Designing a minibinder against a HEAT repeat protein from Paenibacillus albidus

The starting design is a 69-residue minibinder that lays its second and third helices against a HEAT repeat domain-containing protein from Paenibacillus albidus.

Starting design: MKISELSKEEIESIIEGLAEEPPTKRKASDFYDYATTILQMSKFGSDEEEIKQLIEEMIEDLEDEEDEQ

Target, possibly one domain of the full protein: MDSTMEGYFKNLESPDKELQYEAFTAIQSTLMEPVDWAYEVWDKLKTQLADPGNHQRSRAAQFLCGLAISDPEGRILQDLPALLEVTRDKRFVTARHALQSVWRIALAGQKHKQQVLHELAGRYAECAGEGNGTLLRFDIIESLRKLYEAAPDEEVRQLALSLIEAEEDLKYRKKYAAVWKK

The predicted pose of the binder on its target:
């Protein structure tokens, strides 16, 4: 990767929070398109999924999700279990950031989409037993909507409708359904 | 003031005020993440204890504990 991008990755570890924020934003924006340097940073990001620092875990999960479209070797499918553990992180904001990013992996191919849909459905079911599970279910429904808008597929729509119907509390079922009324 | 002494409504009001008047760009992202999450936790029925826990994490994460400025 070029020296500008190297500088951003260096600044993620800066004590200056402004430099960190600018770097995070610039990297995220760059990852909206395929890159040719994913494997220059892949192993470090993979290690950071279990970093003791919550910001490091959050950024690693988000960046690996964004790098999935630049991953011709399919490493993301092997690393998916470690990434999914971040969606269960002890720090709730970290868990949300990871969960809200997982849908991007589905853009990498049909095999990736099938695995992501399977894992999101499983995570949705698990949320029923969690103290913040209602909000995490909302994140999953929104993520399926984002996936549908980026790559329309009736299977994605039908999964979202099925998960919405699985929510037993009518108050929250209606909030989830509103995401899909457009 | 202790966060544990605030009602859910008082906490929501404080967070809404912070979200409308965020700090400088250098801290805006962190404030928006926590504030947005807290407001949505309230909207989606998270327990008051879960919300208080996140507010405590927000304060700890955003405060400068070495020297006050």
């Amino acid at each position: 990767m070029d020296s500008t991008m190297e500088g951003y990755f260096k600044n993620l570890e800066s004590p200056d929070k402004e430099l960190q924020y600018e770097a995070f934003t610039a990297i995220q924006s760059t990852l909206m398109e395929p890159v040719d340097w994913a494997y220059e940073v892949w192993d470090k990001l993979k290690t950071q999924l279990a970093d003791p620092g919550n910001h490091q875990r959050s950024r690693a999960a988000q960046f690996l999700c964004g790098l999935a479209i630049s991953d011709p070797e399919g490493r993301i499918l092997q690393d998916l279990p470690a990434l999914l553990e971040v969606t269960r992180d002890k720090r709730f904001v970290t868990a949300r950031h990871a969960l809200q990013s997982v849908w991007r992996i589905a853009l990498a191919g049909q095999k990736h989409k099938q695995q992501v849909l399977h894992e999101l459905a499983g995570r949705y079911a698990e949320c029923a037993g969690e103290g913040n599970g209602t909000l995490l279910r909302f994140d999953i429904i929104e993520s399926l909507r984002k996936l549908y808008e980026a790559a329309p597929d009736e299977e994605v729509r039908q999964l979202a409708l099925s998960l919405i119907e699985a929510e037993e509390d009518l108050k929250y079922r209606k909030k989830y359904a509103a995401v899909w009324k457009k | 003031m202790k966060i544990s002494e605030l009602s859910k409504e008082e906490i929501e009001s404080i967070i809404e005020g912070l979200a409308e008047e965020p700090p400088t760009k250098r801290k805006a992202s962190d404030f928006y993440d926590y504030a947005t999450t807290i407001l949505q936790m309230s909207k989606f029925g998270s327990d008051e204890e879960e919300i208080k826990q996140l507010i405590e994490e927000m304060i700890e994460d955003l405060e400068d504990e070495e020297d006050e400025q």

All structures and outcomes here are computed rather than measured, with each mutation's effect inferred from how a predicted interface is rated.

Early in binder helix 2, Arg26 and Ser29 meet target Glu18 and Tyr21. Further along, Tyr34, Thr37 and Met41 cover target Phe92 and Val93, while Thr37 and Gln40 hydrogen-bond to target Arg96. Binder Phe44 sits in a pocket formed by target Thr134, Leu135, Phe138, Tyr172, Lys175 and Tyr176. From the following loop and helix 3, Ser46 and Glu50 hydrogen-bond to target Asn132, Leu54 touches target Val93, and Glu57 pairs with target Arg91.

Every mutation is made in the binder, on the best design so far, called the current lead.

1. p.Lys25Pro replaces a lysine at the start of helix 2 that only grazes target Tyr21. The design outperforms the starting sequence in silico and becomes the current lead. Pro25 rests against that tyrosine, and binder Arg26 gains a salt bridge to target Glu18. Proline suits the first turn of a helix, so it may steady this end while offering a nonpolar ring.

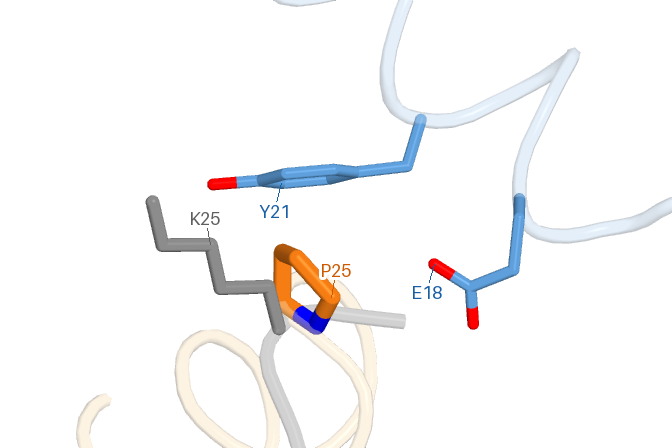
p.Lys25Pro near target Glu18 and Tyr21, with the old side chain gray, the new one orange and target residues blue. In every panel, a dashed line is a polar contact in that particular model; the text counts only contacts that most of the models share.

2. p.Thr37Ser + p.Gly45Ala changes the threonine that contacts target Phe92 and Arg96, and a loop glycine that brushes target Tyr172. This design ranks far lower than the current lead, and no binding arrangement is predicted reliably. Losing threonine's methyl group could loosen the packing, or alanine could strain the loop.

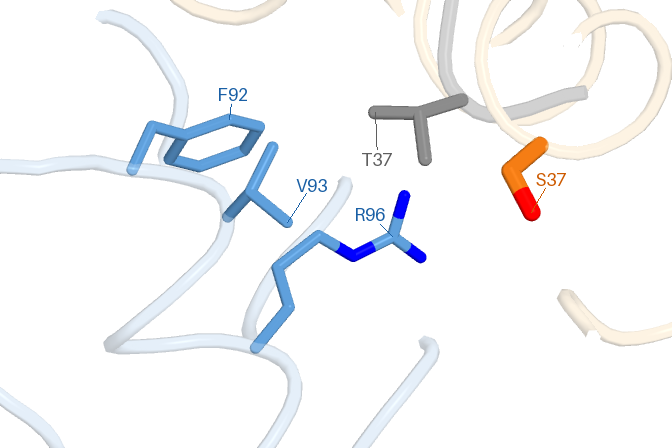
p.Thr37Ser with target Phe92, Val93 and Arg96.

3. p.Ser4Glu alters a loop residue with no lasting target contact. The design ranks about level with the current lead and is not kept. Glutamate makes no lasting contact either, which probably explains why its charge matters little.

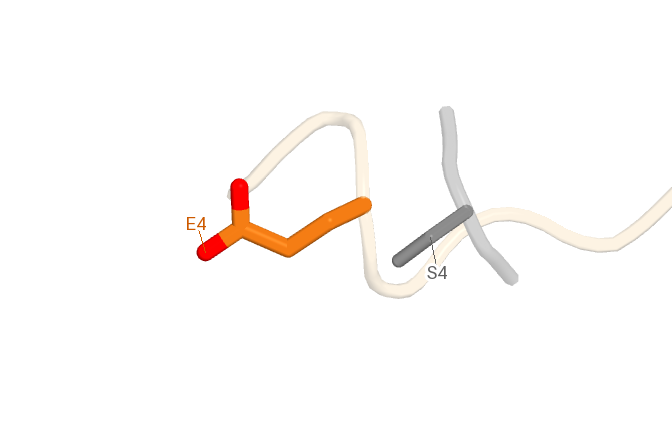
p.Ser4Glu, with no target residue near enough to draw.

4. p.Met41Pro replaces a helix 2 methionine lying against target Phe92 and Leu135. The result scores far below the current lead and cannot be placed on the target with confidence. This far into a helix, proline removes a backbone hydrogen bond, so it probably distorts the binding surface.

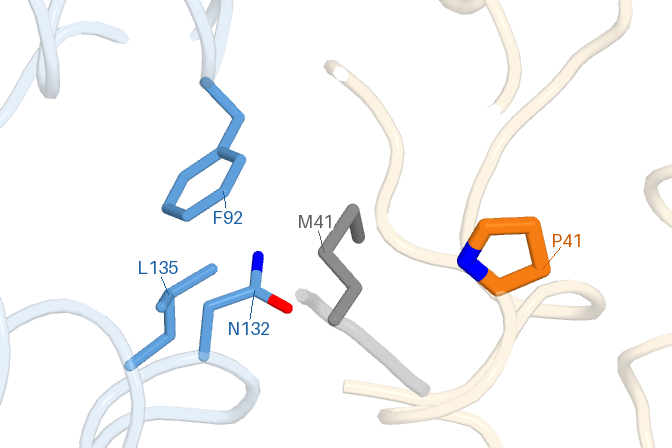
p.Met41Pro, overlaid on the earlier pose, with target Phe92, Asn132 and Leu135.

5. p.Thr24His changes the loop residue just before helix 2, which hydrogen-bonds to target Glu18. It underperforms badly in silico. His24 finds no stable partner, and binder Arg26 loses its salt bridge while Met41 leaves target Phe92 and Leu135. The small threonine may help position the whole helix.

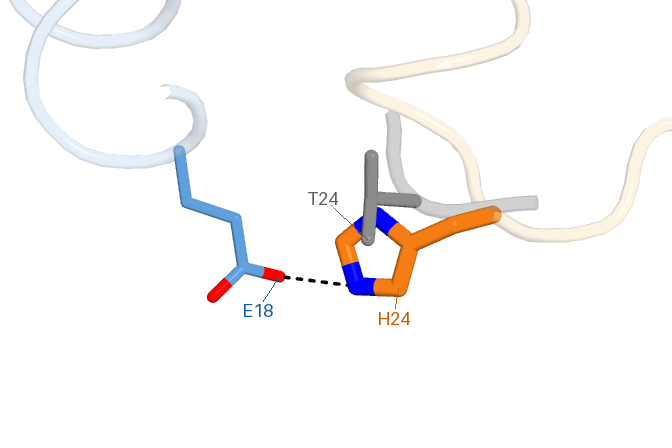
p.Thr24His beside target Glu18.

6. p.Ser46His replaces the loop serine bonded to target Asn132. The design is expected to be a much weaker binder. His46 hydrogen-bonds to target Asn132 and Thr134, but binder Glu50 loses its hold on that asparagine, and Met41 loses target Leu135. The larger ring seems to win its contacts at its neighbors' expense.

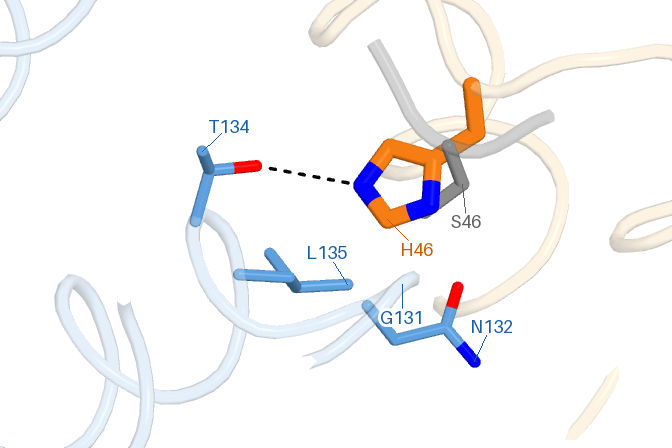
p.Ser46His with target Gly131, Asn132, Thr134 and Leu135.

7. p.Arg26Ala + p.Phe44Tyr changes the arginine paired with target Glu18 and the phenylalanine in the pocket. This combination ranks worse than the current lead. Ala26 bonds to the glutamate through its backbone but cannot form a salt bridge, while Tyr44 keeps the pocket contacts. The cost could come from the missing charge, a poorly accommodated hydroxyl, or both.

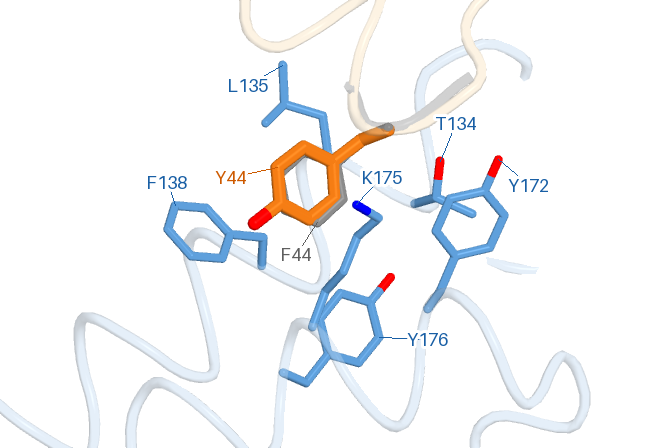
p.Phe44Tyr among target Thr134, Leu135, Phe138, Tyr172, Lys175 and Tyr176.

8. p.Arg26Ser + p.Thr37Ile replaces the same arginine, which also touches target Lys17 and Tyr21, and the threonine bonded to target Arg96. The design scores far below the current lead, with no dependable placement. Serine has no charge and isoleucine no hydroxyl, and either loss might be responsible.

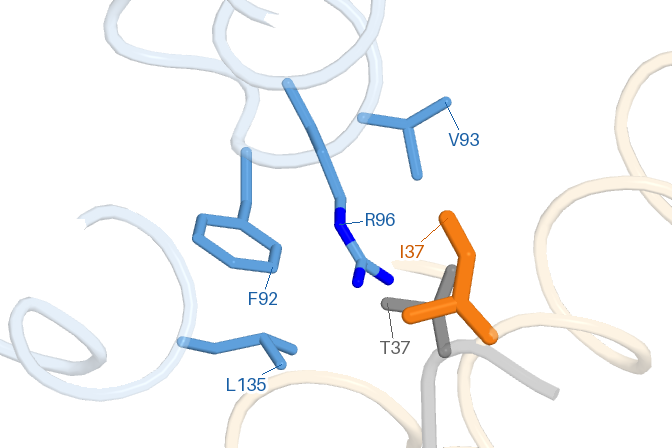
p.Thr37Ile with target Phe92, Val93, Arg96 and Leu135.

9. p.Glu50Gln + p.Leu54Lys alters the helix 3 residues that meet target Asn132 and Val93, respectively. It ranks far worse, and its position on the target is uncertain. A charged lysine beside a hydrophobic patch is a plausible cause, although the glutamine's effect cannot be separated out.

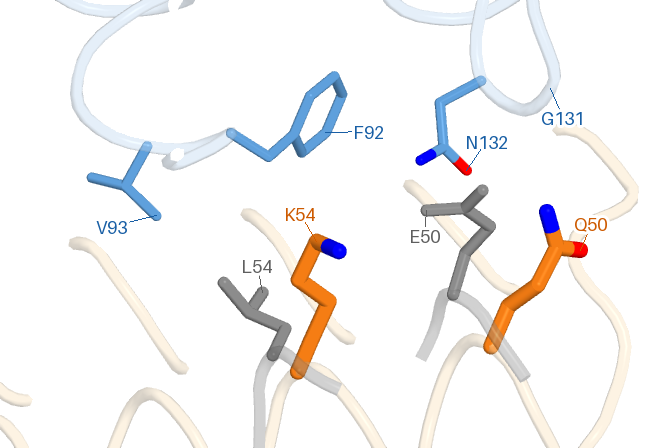
p.Glu50Gln + p.Leu54Lys with target Phe92, Val93, Gly131 and Asn132.

10. p.Thr37Glu changes only the threonine that touches target Phe92 and bonds to target Arg96. The design underperforms by a wide margin in silico, yielding no convincing complex. Glutamate could in principle pair with the arginine, but it is probably too long and too charged for a site against an aromatic ring.

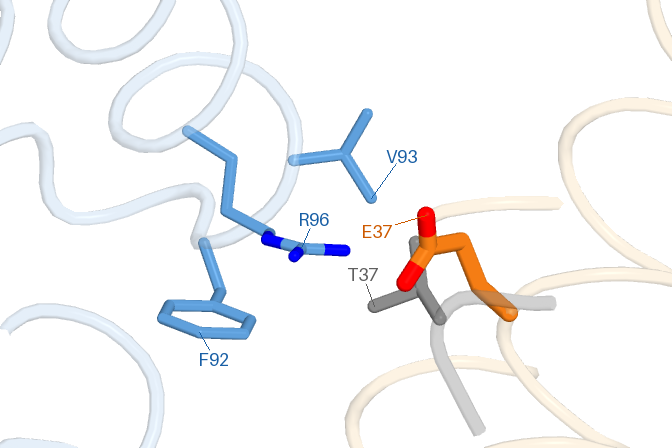
p.Thr37Glu, overlaid on the earlier pose, with target Phe92, Val93 and Arg96.

11. p.Met41Leu + p.Glu50Asn replaces the methionine on target Phe92 and Leu135 and the glutamate bonded to target Asn132. The pair ranks lower than the current lead. Both new residues keep those partners, but binder Phe44 loses its backbone hydrogen bond to target Thr134 and its contact with target Tyr176. Branched leucine may shift the helix, though neither mutation is tested alone.

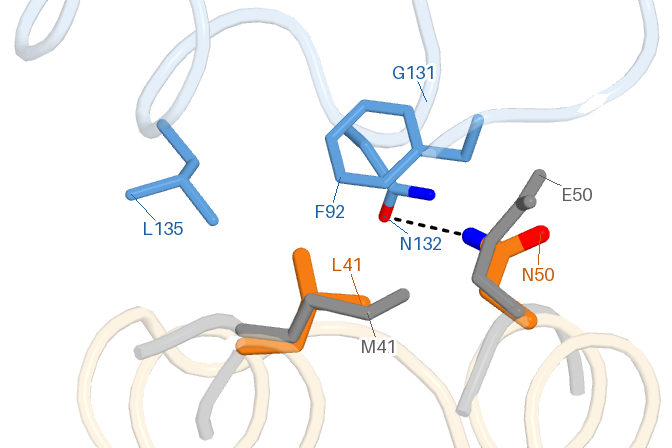
p.Met41Leu + p.Glu50Asn with target Phe92, Gly131, Asn132 and Leu135.

12. p.Glu50Asn + p.Leu54Val again changes the partner of target Asn132, now with the leucine against target Val93. The design scores above the current lead and takes its place, carrying both mutations forward with Pro25. Asn50 preserves the hydrogen bond, Val54 touches target Phe92 instead, and binder Thr37 regains contact with target Val93. The shorter side chains may fit more snugly, but the credit belongs to the pair.

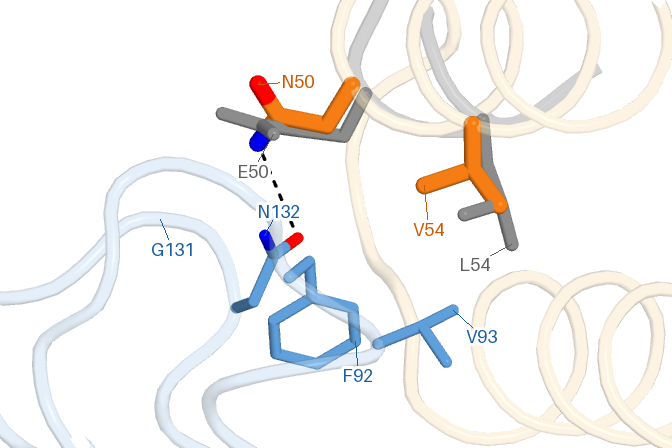
p.Glu50Asn + p.Leu54Val with target Phe92, Val93, Gly131 and Asn132.

13. p.Arg26Lys + p.Phe44Val changes the arginine that bridges to target Glu18 and the ring that fills the pocket. A much weaker binder is expected, and no reliable docking emerges. Lysine retains the charge, so valine's inability to fill the pocket is the likelier explanation, though unproven.

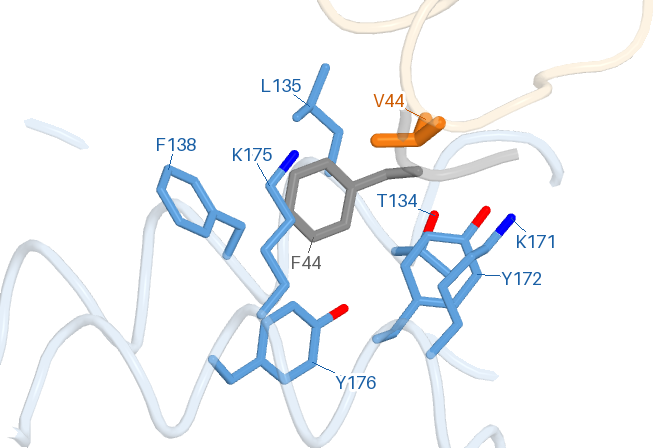
p.Phe44Val among target Thr134, Leu135, Phe138, Lys171, Tyr172, Lys175 and Tyr176.

14. p.Arg26Gln replaces only the arginine contacting target Lys17, Glu18 and Tyr21. The design ranks lower than the current lead. Gln26 keeps a backbone hydrogen bond to the glutamate but loses the salt bridge and packing there. A new salt bridge from binder Asp61 to target Arg91 apparently does not compensate.

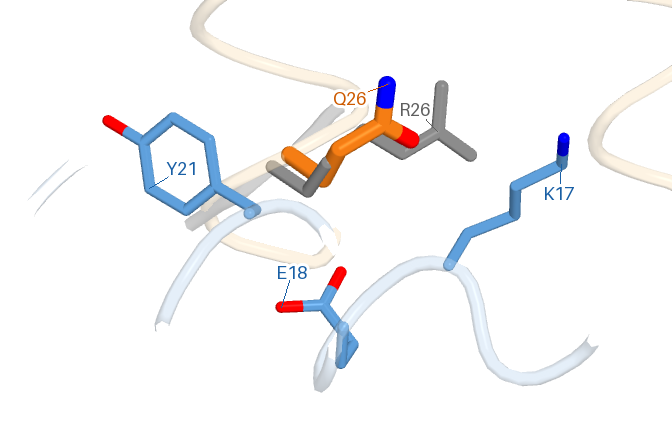
p.Arg26Gln with target Lys17, Glu18 and Tyr21.

15. p.Asp33Glu + p.Phe44Leu alters a helix 2 aspartate hydrogen-bonded to target His97, along with the pocket phenylalanine. It scores far below the current lead. Glu33 hardly reaches the histidine, and Leu44 loses target Thr134, Phe138 and Tyr176. The hydrogen bonds to target Asn132 also disappear. An underfilled pocket and disturbed polar contacts may both contribute.

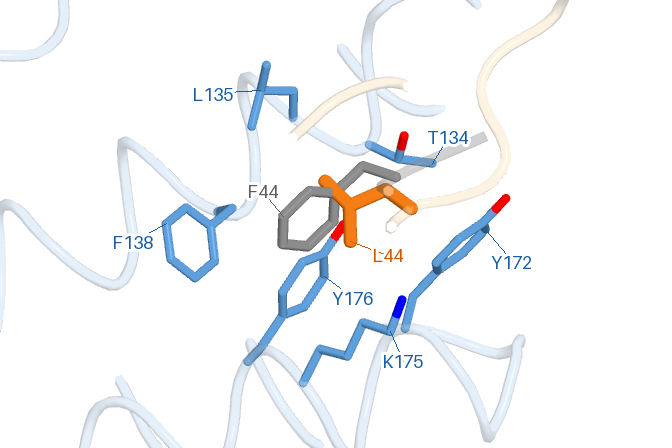
p.Phe44Leu among target Thr134, Leu135, Phe138, Tyr172, Lys175 and Tyr176.

16. p.Phe44Trp enlarges the ring that spans the pocket from target Thr134 to Tyr176. The design ranks far worse. Trp44 keeps the aromatic partners but loses target Thr134 and Leu135, while distant binder Thr24 and Arg26 lose hydrogen bonds to target Glu18. The extra bulk probably reseats the entire helix.

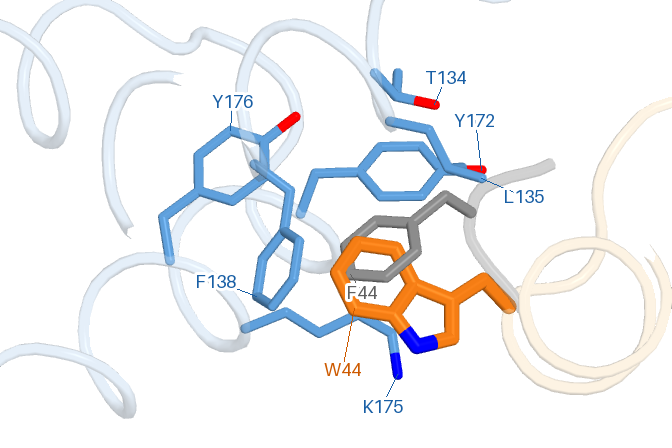
p.Phe44Trp among target Thr134, Leu135, Phe138, Tyr172, Lys175 and Tyr176.

17. p.Arg26Gln + p.Asp30Leu replaces the arginine paired with target Glu18 and a helix 2 aspartate with no persistent target contact. The design ranks about the same as the current lead, which stays. Gln26 lies against the glutamate without a salt bridge, and Leu30 skims target His55. Comparison with design 14 suggests that Leu30 offsets the glutamine's cost, though so faint a contact does not explain how.

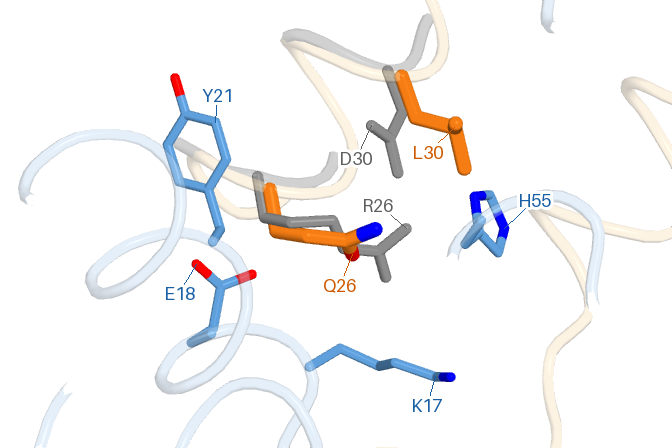
p.Arg26Gln + p.Asp30Leu with target Lys17, Glu18, Tyr21 and His55.

The best overall is design 12, carrying p.Lys25Pro + p.Glu50Asn + p.Leu54Val. It ranks far higher than the starting design, and its interface is predicted with confidence.

Final design: MKISELSKEEIESIIEGLAEEPPTPRKASDFYDYATTILQMSKFGSDEENIKQVIEEMIEDLEDEEDEQ

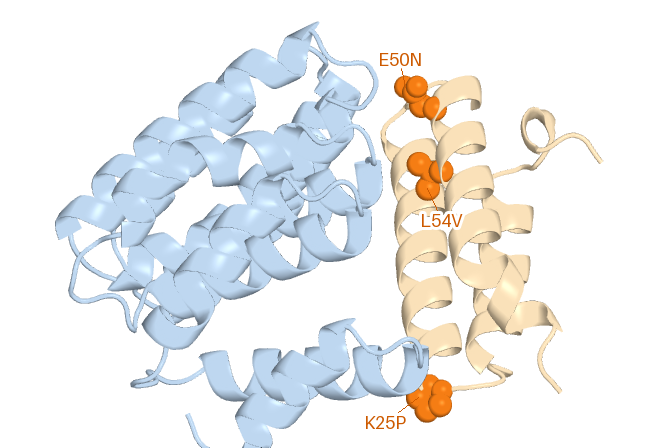
The final complex, with the target pale blue, the binder pale orange and side chains that differ from the start as orange spheres.

Against this target, the predictions favor a binder whose helix 2 carries most of the interface. Position 44 prefers phenylalanine in the largely aromatic pocket: tryptophan ranks far lower, and tyrosine, leucine and valine appear only in lower-ranking pairs. Target Phe92 and Val93 suit uncharged cover from binder Tyr34, Thr37, Met41 and Val54, with the compact Thr37 also offering a hydroxyl to target Arg96.

Around target Glu18 and Tyr21, the predictions favor binder Thr24, Pro25 and Arg26, although glutamine can replace the arginine when Leu30 accompanies it. Target Asn132 suits small polar partners, namely binder Ser46 and, alongside Val54, Asn50. They disfavor proline at binder position 41, glutamate at 37, histidine at 24 or 46 and, less certainly, lysine at 54.